# Minibinder design against a Prauserella PadR family transcriptional regulator

Target sequence: MEISQLLKGVLDLAVLAVLSEEDGYGYDVLRRLRQAGLDEVGDASVYGTLRRLYKAGLLASYVVASEEGPHRKYYSVNEQGRARLAESAKTWQTFATTMNSLLGDAR

Starting binder, 70 residues: SDKEMEELEKMMKDLANSDLPEDLDEDPRYKAFMKKYEEVLEKIGGDVKLAQQAYSMMDKLMEAHERKNQ

Predicted starting complex, target first:
Amino acid sequence: MEISQLLKGVLDLAVLAVLSEEDGYGYDVLRRLRQAGLDEVGDASVYGTLRRLYKAGLLASYVVASEEGPHRKYYSVNEQGRARLAESAKTWQTFATTMNSLLGDAR
Amino acid sequence: SDKEMEELEKMMKDLANSDLPEDLDEDPRYKAFMKKYEEVLEKIGGDVKLAQQAYSMMDKLMEAHERKNQ
């Protein structure tokens, strides 16, 4: 089972977590997810997730002028988004604990 | 840049009106759009109005994808 299939259920959480550390634009978020080890995540998934989270009222956006490159649309996690992240992280911890128990030590 | 923006918009509309797969990242038409999107963003540089038009195209494409794969 590839990690990209596991990501389909948790990408919202991963994107919120990345943005909670530091604001970012779409490609920046994609890069930071890959740097964390999620090498197979694609840009359509990230842009779609950003749009979904924004429409849900969990993110704010702003445009940053660039001296040498394109202007970029940055996203920040607002207070509602931080509450959702905290709630979702607790749900993940319960799920992960259950799965680890079921899978055991695969020595 | 008007020609570049028109081309990008045509690519977006063609994709949005097509049968969009659930895994859009693997669609060669989307890959071509994304390549053009980044090229256009680089060429328009600091033109905020054109950048916002490009962002709107991406938003419309993602909206269409979400609606067809709900």
């Amino acid at each position: 089972m590839e990690i990209s299939q596991l990501l389909k259920g948790v990408l919202d959480l991963a994107v919120l977590a990345v943005l909670s550390e530091e604001d970012g634009y779409g490609y920046d978020v994609l890069r930071r997810l890959r740097q964390a080890g999620l090498d197979e995540v694609g840009d359509a998934s990230v842009y779609g997730t950003l749009r979904r989270l924004y429409k849900a009222g969990l993110l704010a956006s702003y445009v940053v002028a660039s001296e040498e490159g394109p202007h970029r649309k940055y996203y920040s996690v607002n207070e509602q988004g931080r509450a959702r992240l905290a709630e979702s992280a607790k749900t993940w911890q319960t799920f992960a604990t259950t799965m680890n128990s079921l899978l055991g030590d695969a020595r | 840049s008007d020609k570049e923006m028109e081309e990008l918009e045509k690519m977006m509309k063609d994709l949005a009106n097509s049968d969009l797969p659930e895994d859009l990242d693997e669609d060669p038409r989307y890959k071509a759009f994304m390549k053009k999107y980044e090229e256009v963003l680089e060429k328009i540089g600091g033109d905020v109005k054109l950048a916002q038009q490009a962002y709107s195209m991406m938003d419309k494409l993602m909206e269409a994808h979400e609606r067809k794969n709900q």

All structures and binding effects described here come from computation, and none is an experimental result.

## Around the target's H71 and R51

The first step mutates Y to W at position 55, in the binder's helix 3, and far outperforms the starting design in silico. The tyrosine packs against the target's K73 and hydrogen bonds to the backbone of H71 and K73. Tryptophan gives up those bonds but lies against V63, H71, R72 and K73, so broad coverage by a larger ring seems to be worth more here. This design becomes the template, the best so far and the basis for further mutations.

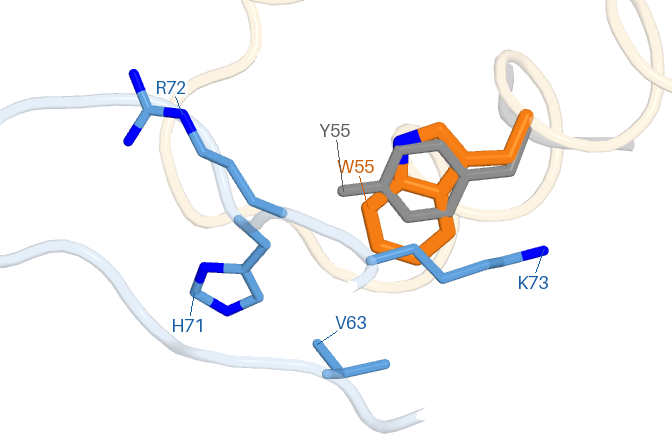
Y to W at binder position 55 beside the target's V63, H71, R72 and K73, with the old side chain gray, the new one orange and target residues blue. In every panel, a dashed line is a polar contact in that particular model; the text counts only contacts that most of the models share.

Combining E to H at position 38, in helix 2, with D to L at position 59, in helix 3, ranks far lower than the template. The variant has no reliably modelled placement on the target. In the template, E38 has no lasting contact, whereas D59 forms a salt bridge with the target's R51. Leucine cannot pair with that charge, a plausible cause, although the two mutations are not separated.

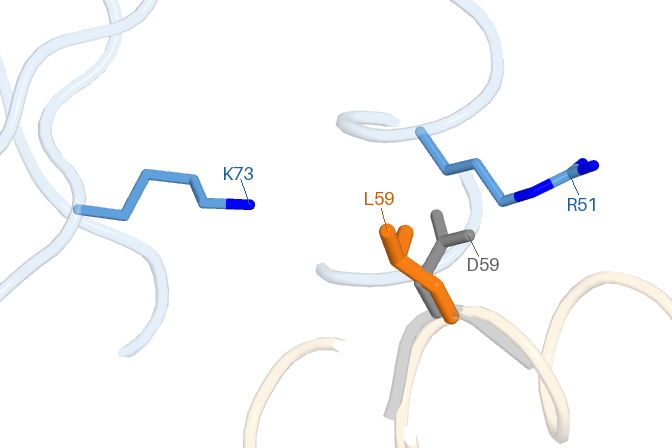
D to L at position 59, overlaid on the template's pose, near the target's R51 and K73.

One turn along helix 3, E to M at position 63 is predicted to be severely damaging. Methionine still rests against the target's R51 but cannot form the glutamate's salt bridge, and the binder's Y30 also loses its hydrogen bond to the backbone of target A44. Nonpolar contact with the arginine appears to be a poor substitute for an opposite charge.

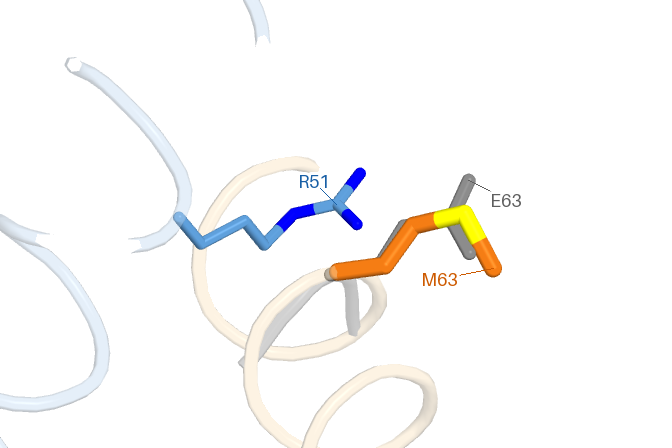
E to M at position 63 next to the target's R51.

## The target's G42 to S45 patch

The next step makes three mutations, Y to D at position 30, V to T at position 48 and M to G at position 58, and underperforms badly in silico. No dependable complex emerges. In the template, Y30 of helix 2 packs against and hydrogen bonds to the target's D43 and A44, while V48 and M58 of helix 3 cover target H71 and Y47. Aspartate could repel D43, threonine is more polar than valine, and glycine removes a side chain and tends to destabilize helices. Any of these might contribute.

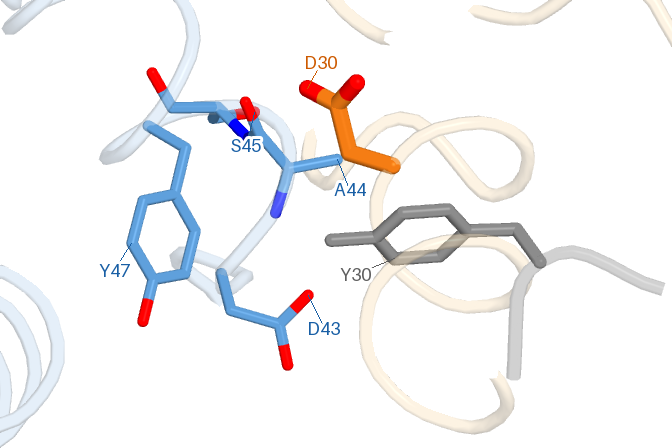
Y to D at position 30, overlaid on the template's pose, with the target's D43, A44, S45 and Y47.

In the loop before helix 2, L to F at position 24 together with D to E at position 25 is computed to be highly unfavorable. The binder's position becomes uncertain. The original L24 touches the target's A44, and D25 hydrogen bonds to the backbone of D43, A44 and S45 and to the S45 side chain, despite the nearby negative charge of D43. Such a network usually needs exact reach, so the longer glutamate may not fit, though the bulkier phenylalanine could also be responsible.

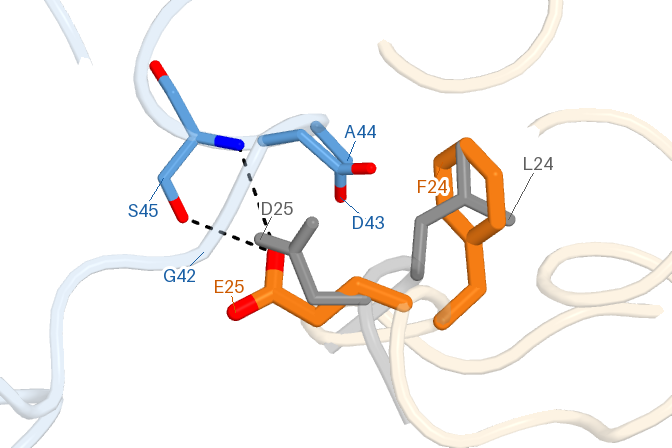
L to F at position 24 and D to E at position 25 beside the target's G42, D43, A44 and S45.

## Helix 2 and the target's P70 loop

L to F at position 41, in helix 2, is predicted to be tolerated, ranking about level with the template. Leucine only grazes the target's P70, while phenylalanine packs against P70 and R72. The binder's E42 gains a salt bridge to R72, but its G46 loses a backbone hydrogen bond to target H71. These changes may cancel out, and the template keeps leucine.

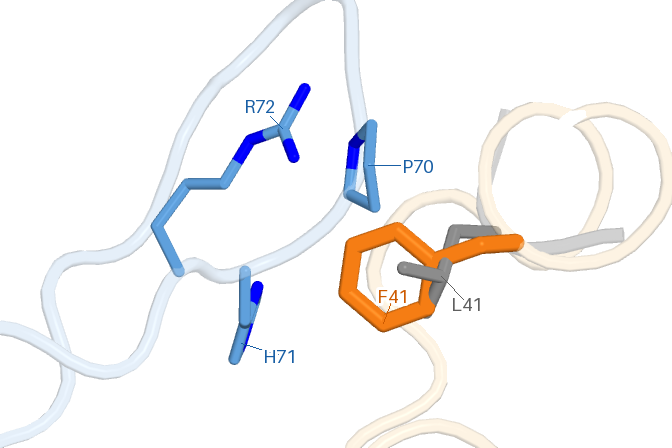
L to F at position 41 with the target's P70, H71 and R72.

A step joining L to M at position 41, E to F at position 42 and G to I at position 45 is expected to reduce affinity sharply. M41 makes only glancing contact, F42 packs on the target's P70, which the glutamate merely brushes, and I45 meets G69 and P70. However, the binder's loop loses the backbone hydrogen bonds from both positions 45 and 46 to target H71. Glycine allows backbone shapes that branched isoleucine resists, which could explain the result, but that mutation is not tried alone.

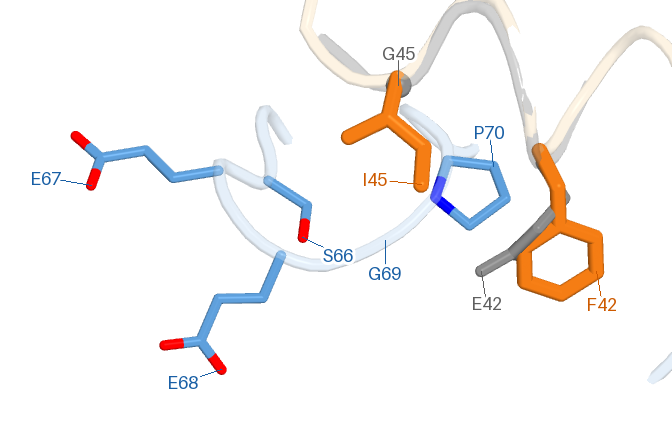
E to F at position 42 and G to I at position 45 along the target's S66 to P70.

Mutating E to V at position 38 leaves the ranking essentially unchanged, and the template stays as it is. Neither side chain holds a persistent contact with the target. The glutamate is evidently dispensable, which adds indirect weight to D59 as the sensitive residue in the earlier 38 and 59 pair.

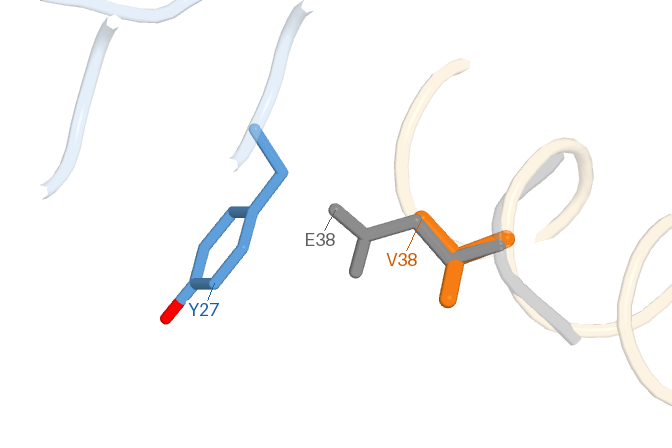
E to V at position 38 near the target's Y27.

## The binder's acidic side chains

D to N at position 25, paired with E to N at position 66 in helix 3, ranks far lower. The prediction no longer settles on a trustworthy arrangement. Asparagine matches aspartate in size but replaces one hydrogen bond acceptor with a donor, which may upset the network with the target's D43 to S45. At position 66 it is shorter than glutamate and lacks the charge for the salt bridge to target R51. The share of each is unknown.

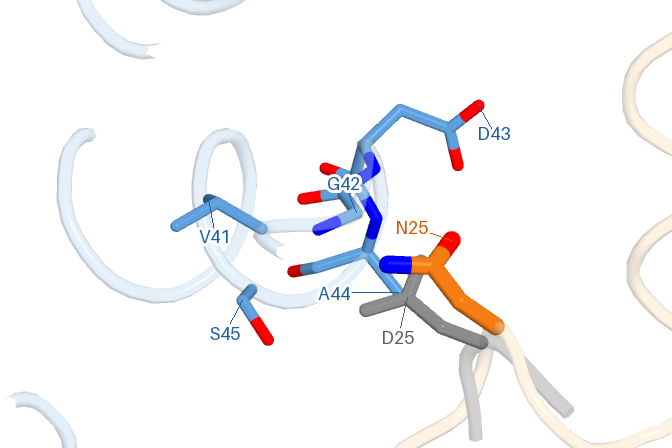
D to N at position 25, overlaid on the template's pose, beside the target's V41 to S45.

On its own, E to Q at position 66 underperforms the template in silico. Glutamine keeps the same reach and hydrogen bonds to the target's R51 and the backbone of G48, but the salt bridge is gone. Because the shape hardly changes, the loss points to the value of the charge itself.

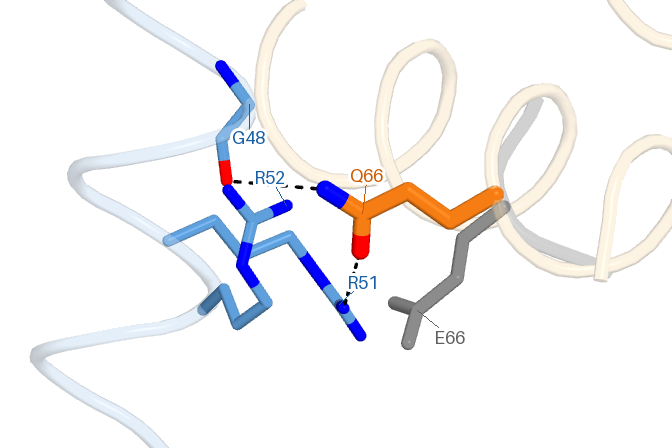
E to Q at position 66 with the target's G48, R51 and R52.

E to K at position 63 is computed to be strongly unfavorable. Lysine still packs against the target's R51, but now sets one positive charge beside another where there was a salt bridge. Both methionine and lysine keep the contact and fare much worse, suggesting that this position needs a negative charge.

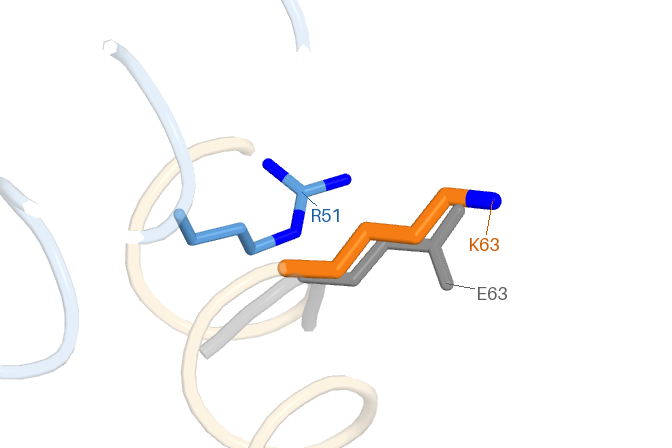
E to K at position 63 next to the target's R51.

## Across the binder's helices

Y to W at position 30, E to Q at position 38 and V to L at position 48 are together predicted to be advantageous. W30 retains the packing on the target's D43 and A44 and the hydrogen bond to D43, though not the bond to the A44 backbone. Q38 lightly touches target Y27, L48 covers H71 as valine does, and the binder's M62 loses contact with A44. These contacts do not clearly explain the gain, though larger side chains at 30 and 48 may fit more snugly. All three mutations enter the template.

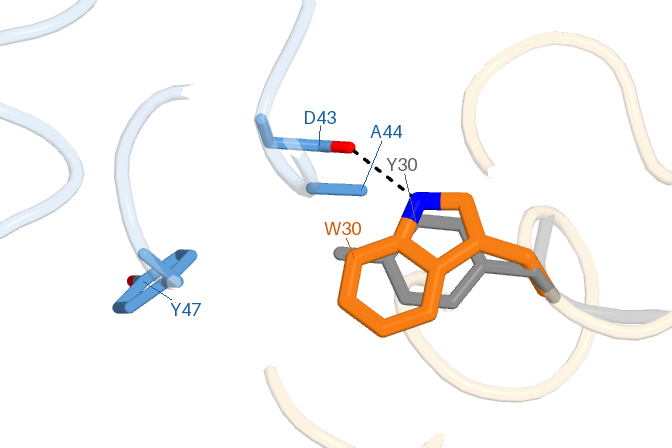
Y to W at position 30 with the target's D43, A44 and Y47.

In helix 1, M to Q at position 12 is computed to be neutral and is not carried forward. Neither residue makes a stable contact with the target, consistent with a position away from the interface.

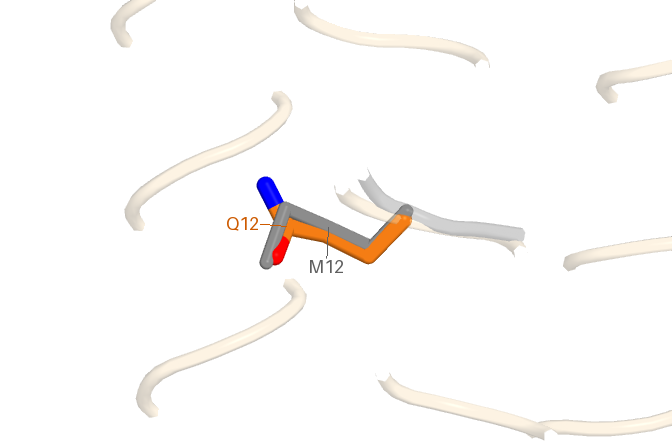
M to Q at position 12, with no target residue close enough to be drawn.

M to F at position 34, in helix 2, with M to L at position 62, in helix 3, is expected to enhance affinity. F34 keeps methionine's contacts with the target's D43 and Y47 and adds Y27. L62 likewise keeps Y47 and G48 and adds R51, while the binder's Q38 gains a hydrogen bond to Y47. Less flexible hydrophobic side chains may pack better around the two target tyrosines, though neither mutation can be credited alone. Both join the template.

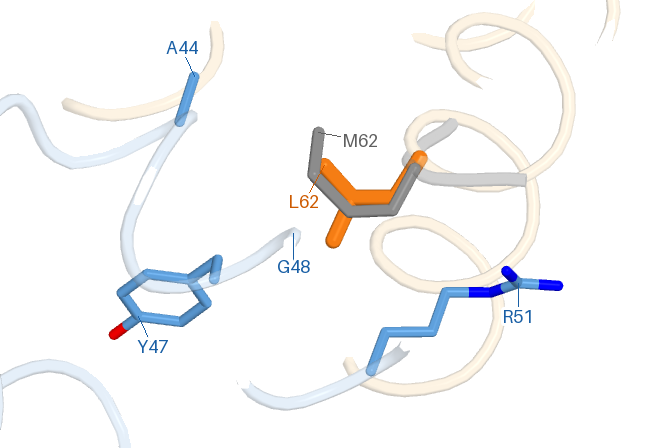
M to L at position 62 with the target's A44, Y47, G48 and R51.

With D to H at position 25 and F to N at position 34, the design ranks lower. H25 touches only the target's G42, losing all of the aspartate's hydrogen bonds. N34 hydrogen bonds to target D43 but gives up the ring's packing on Y27, D43 and Y47. The binder's W30 now reaches Y47, while Q38 loses its bond to that residue. The new contacts apparently fail to make up for those lost at the two sites.

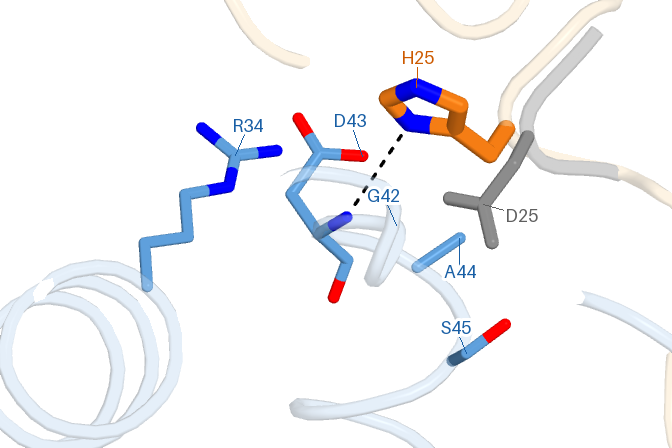
D to H at position 25 near the target's R34 and G42 to S45.

L to T at position 24, L to M at position 41 and D to Y at position 59 are jointly predicted to be very damaging. The variant cannot be placed with confidence. Threonine offers less nonpolar surface for the target's A44, position 41 has only faint contact with P70 and R72 to begin with, and tyrosine cannot form the salt bridge to R51. Losing D59 is again a reasonable suspect, but remains unproven.

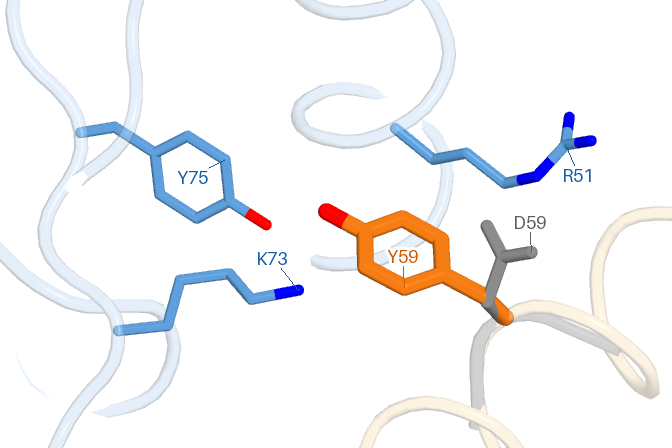
D to Y at position 59, overlaid on the template's pose, near the target's R51, K73 and Y75.

## What this target wants from a binder

The best design carries W30, F34, Q38, L48, W55 and L62, and far outperforms the starting binder in silico.

Final sequence: SDKEMEELEKMMKDLANSDLPEDLDEDPRWKAFFKKYQEVLEKIGGDLKLAQQAWSMMDKLLEAHERKNQ

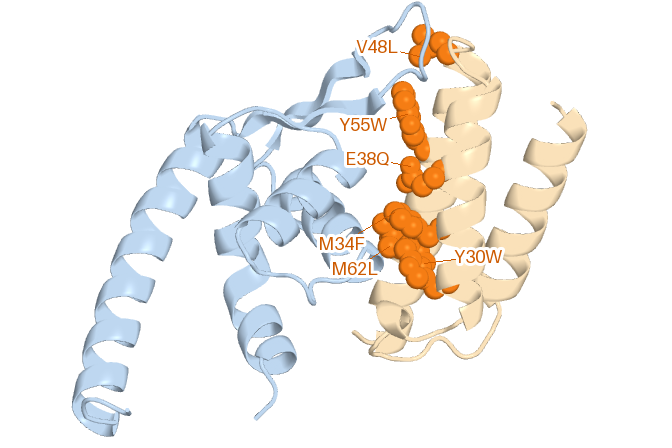
The final complex, with the target pale blue, the binder pale orange and side chains that differ from the start as orange spheres.

The predictions favor large hydrophobic side chains across the target's surface. The clearest case is tryptophan at binder position 55, spanning the target's V63 and H71 to K73. W30 over D43 and A44, F34 against Y27 and Y47, L48 on H71 and L62 by Y47 are supported only as parts of combinations, with the original M58 also covering Y47.

Around the target's R51, they favor acidic residues at binder positions 59, 63 and 66. Single mutations support this at 63 and 66, although E63 only packs against R51 in the final model. Neutral or positive replacements there are best avoided.

They also favor keeping the binder's L24 and D25 against the target's G42 to S45 patch, and G45 and G46 for backbone hydrogen bonds to H71. Every step that alters 24, 25 or 45 ranks lower, though always alongside other mutations. Positions 12, 38 and 41 each tolerate a single substitution and appear to offer more freedom.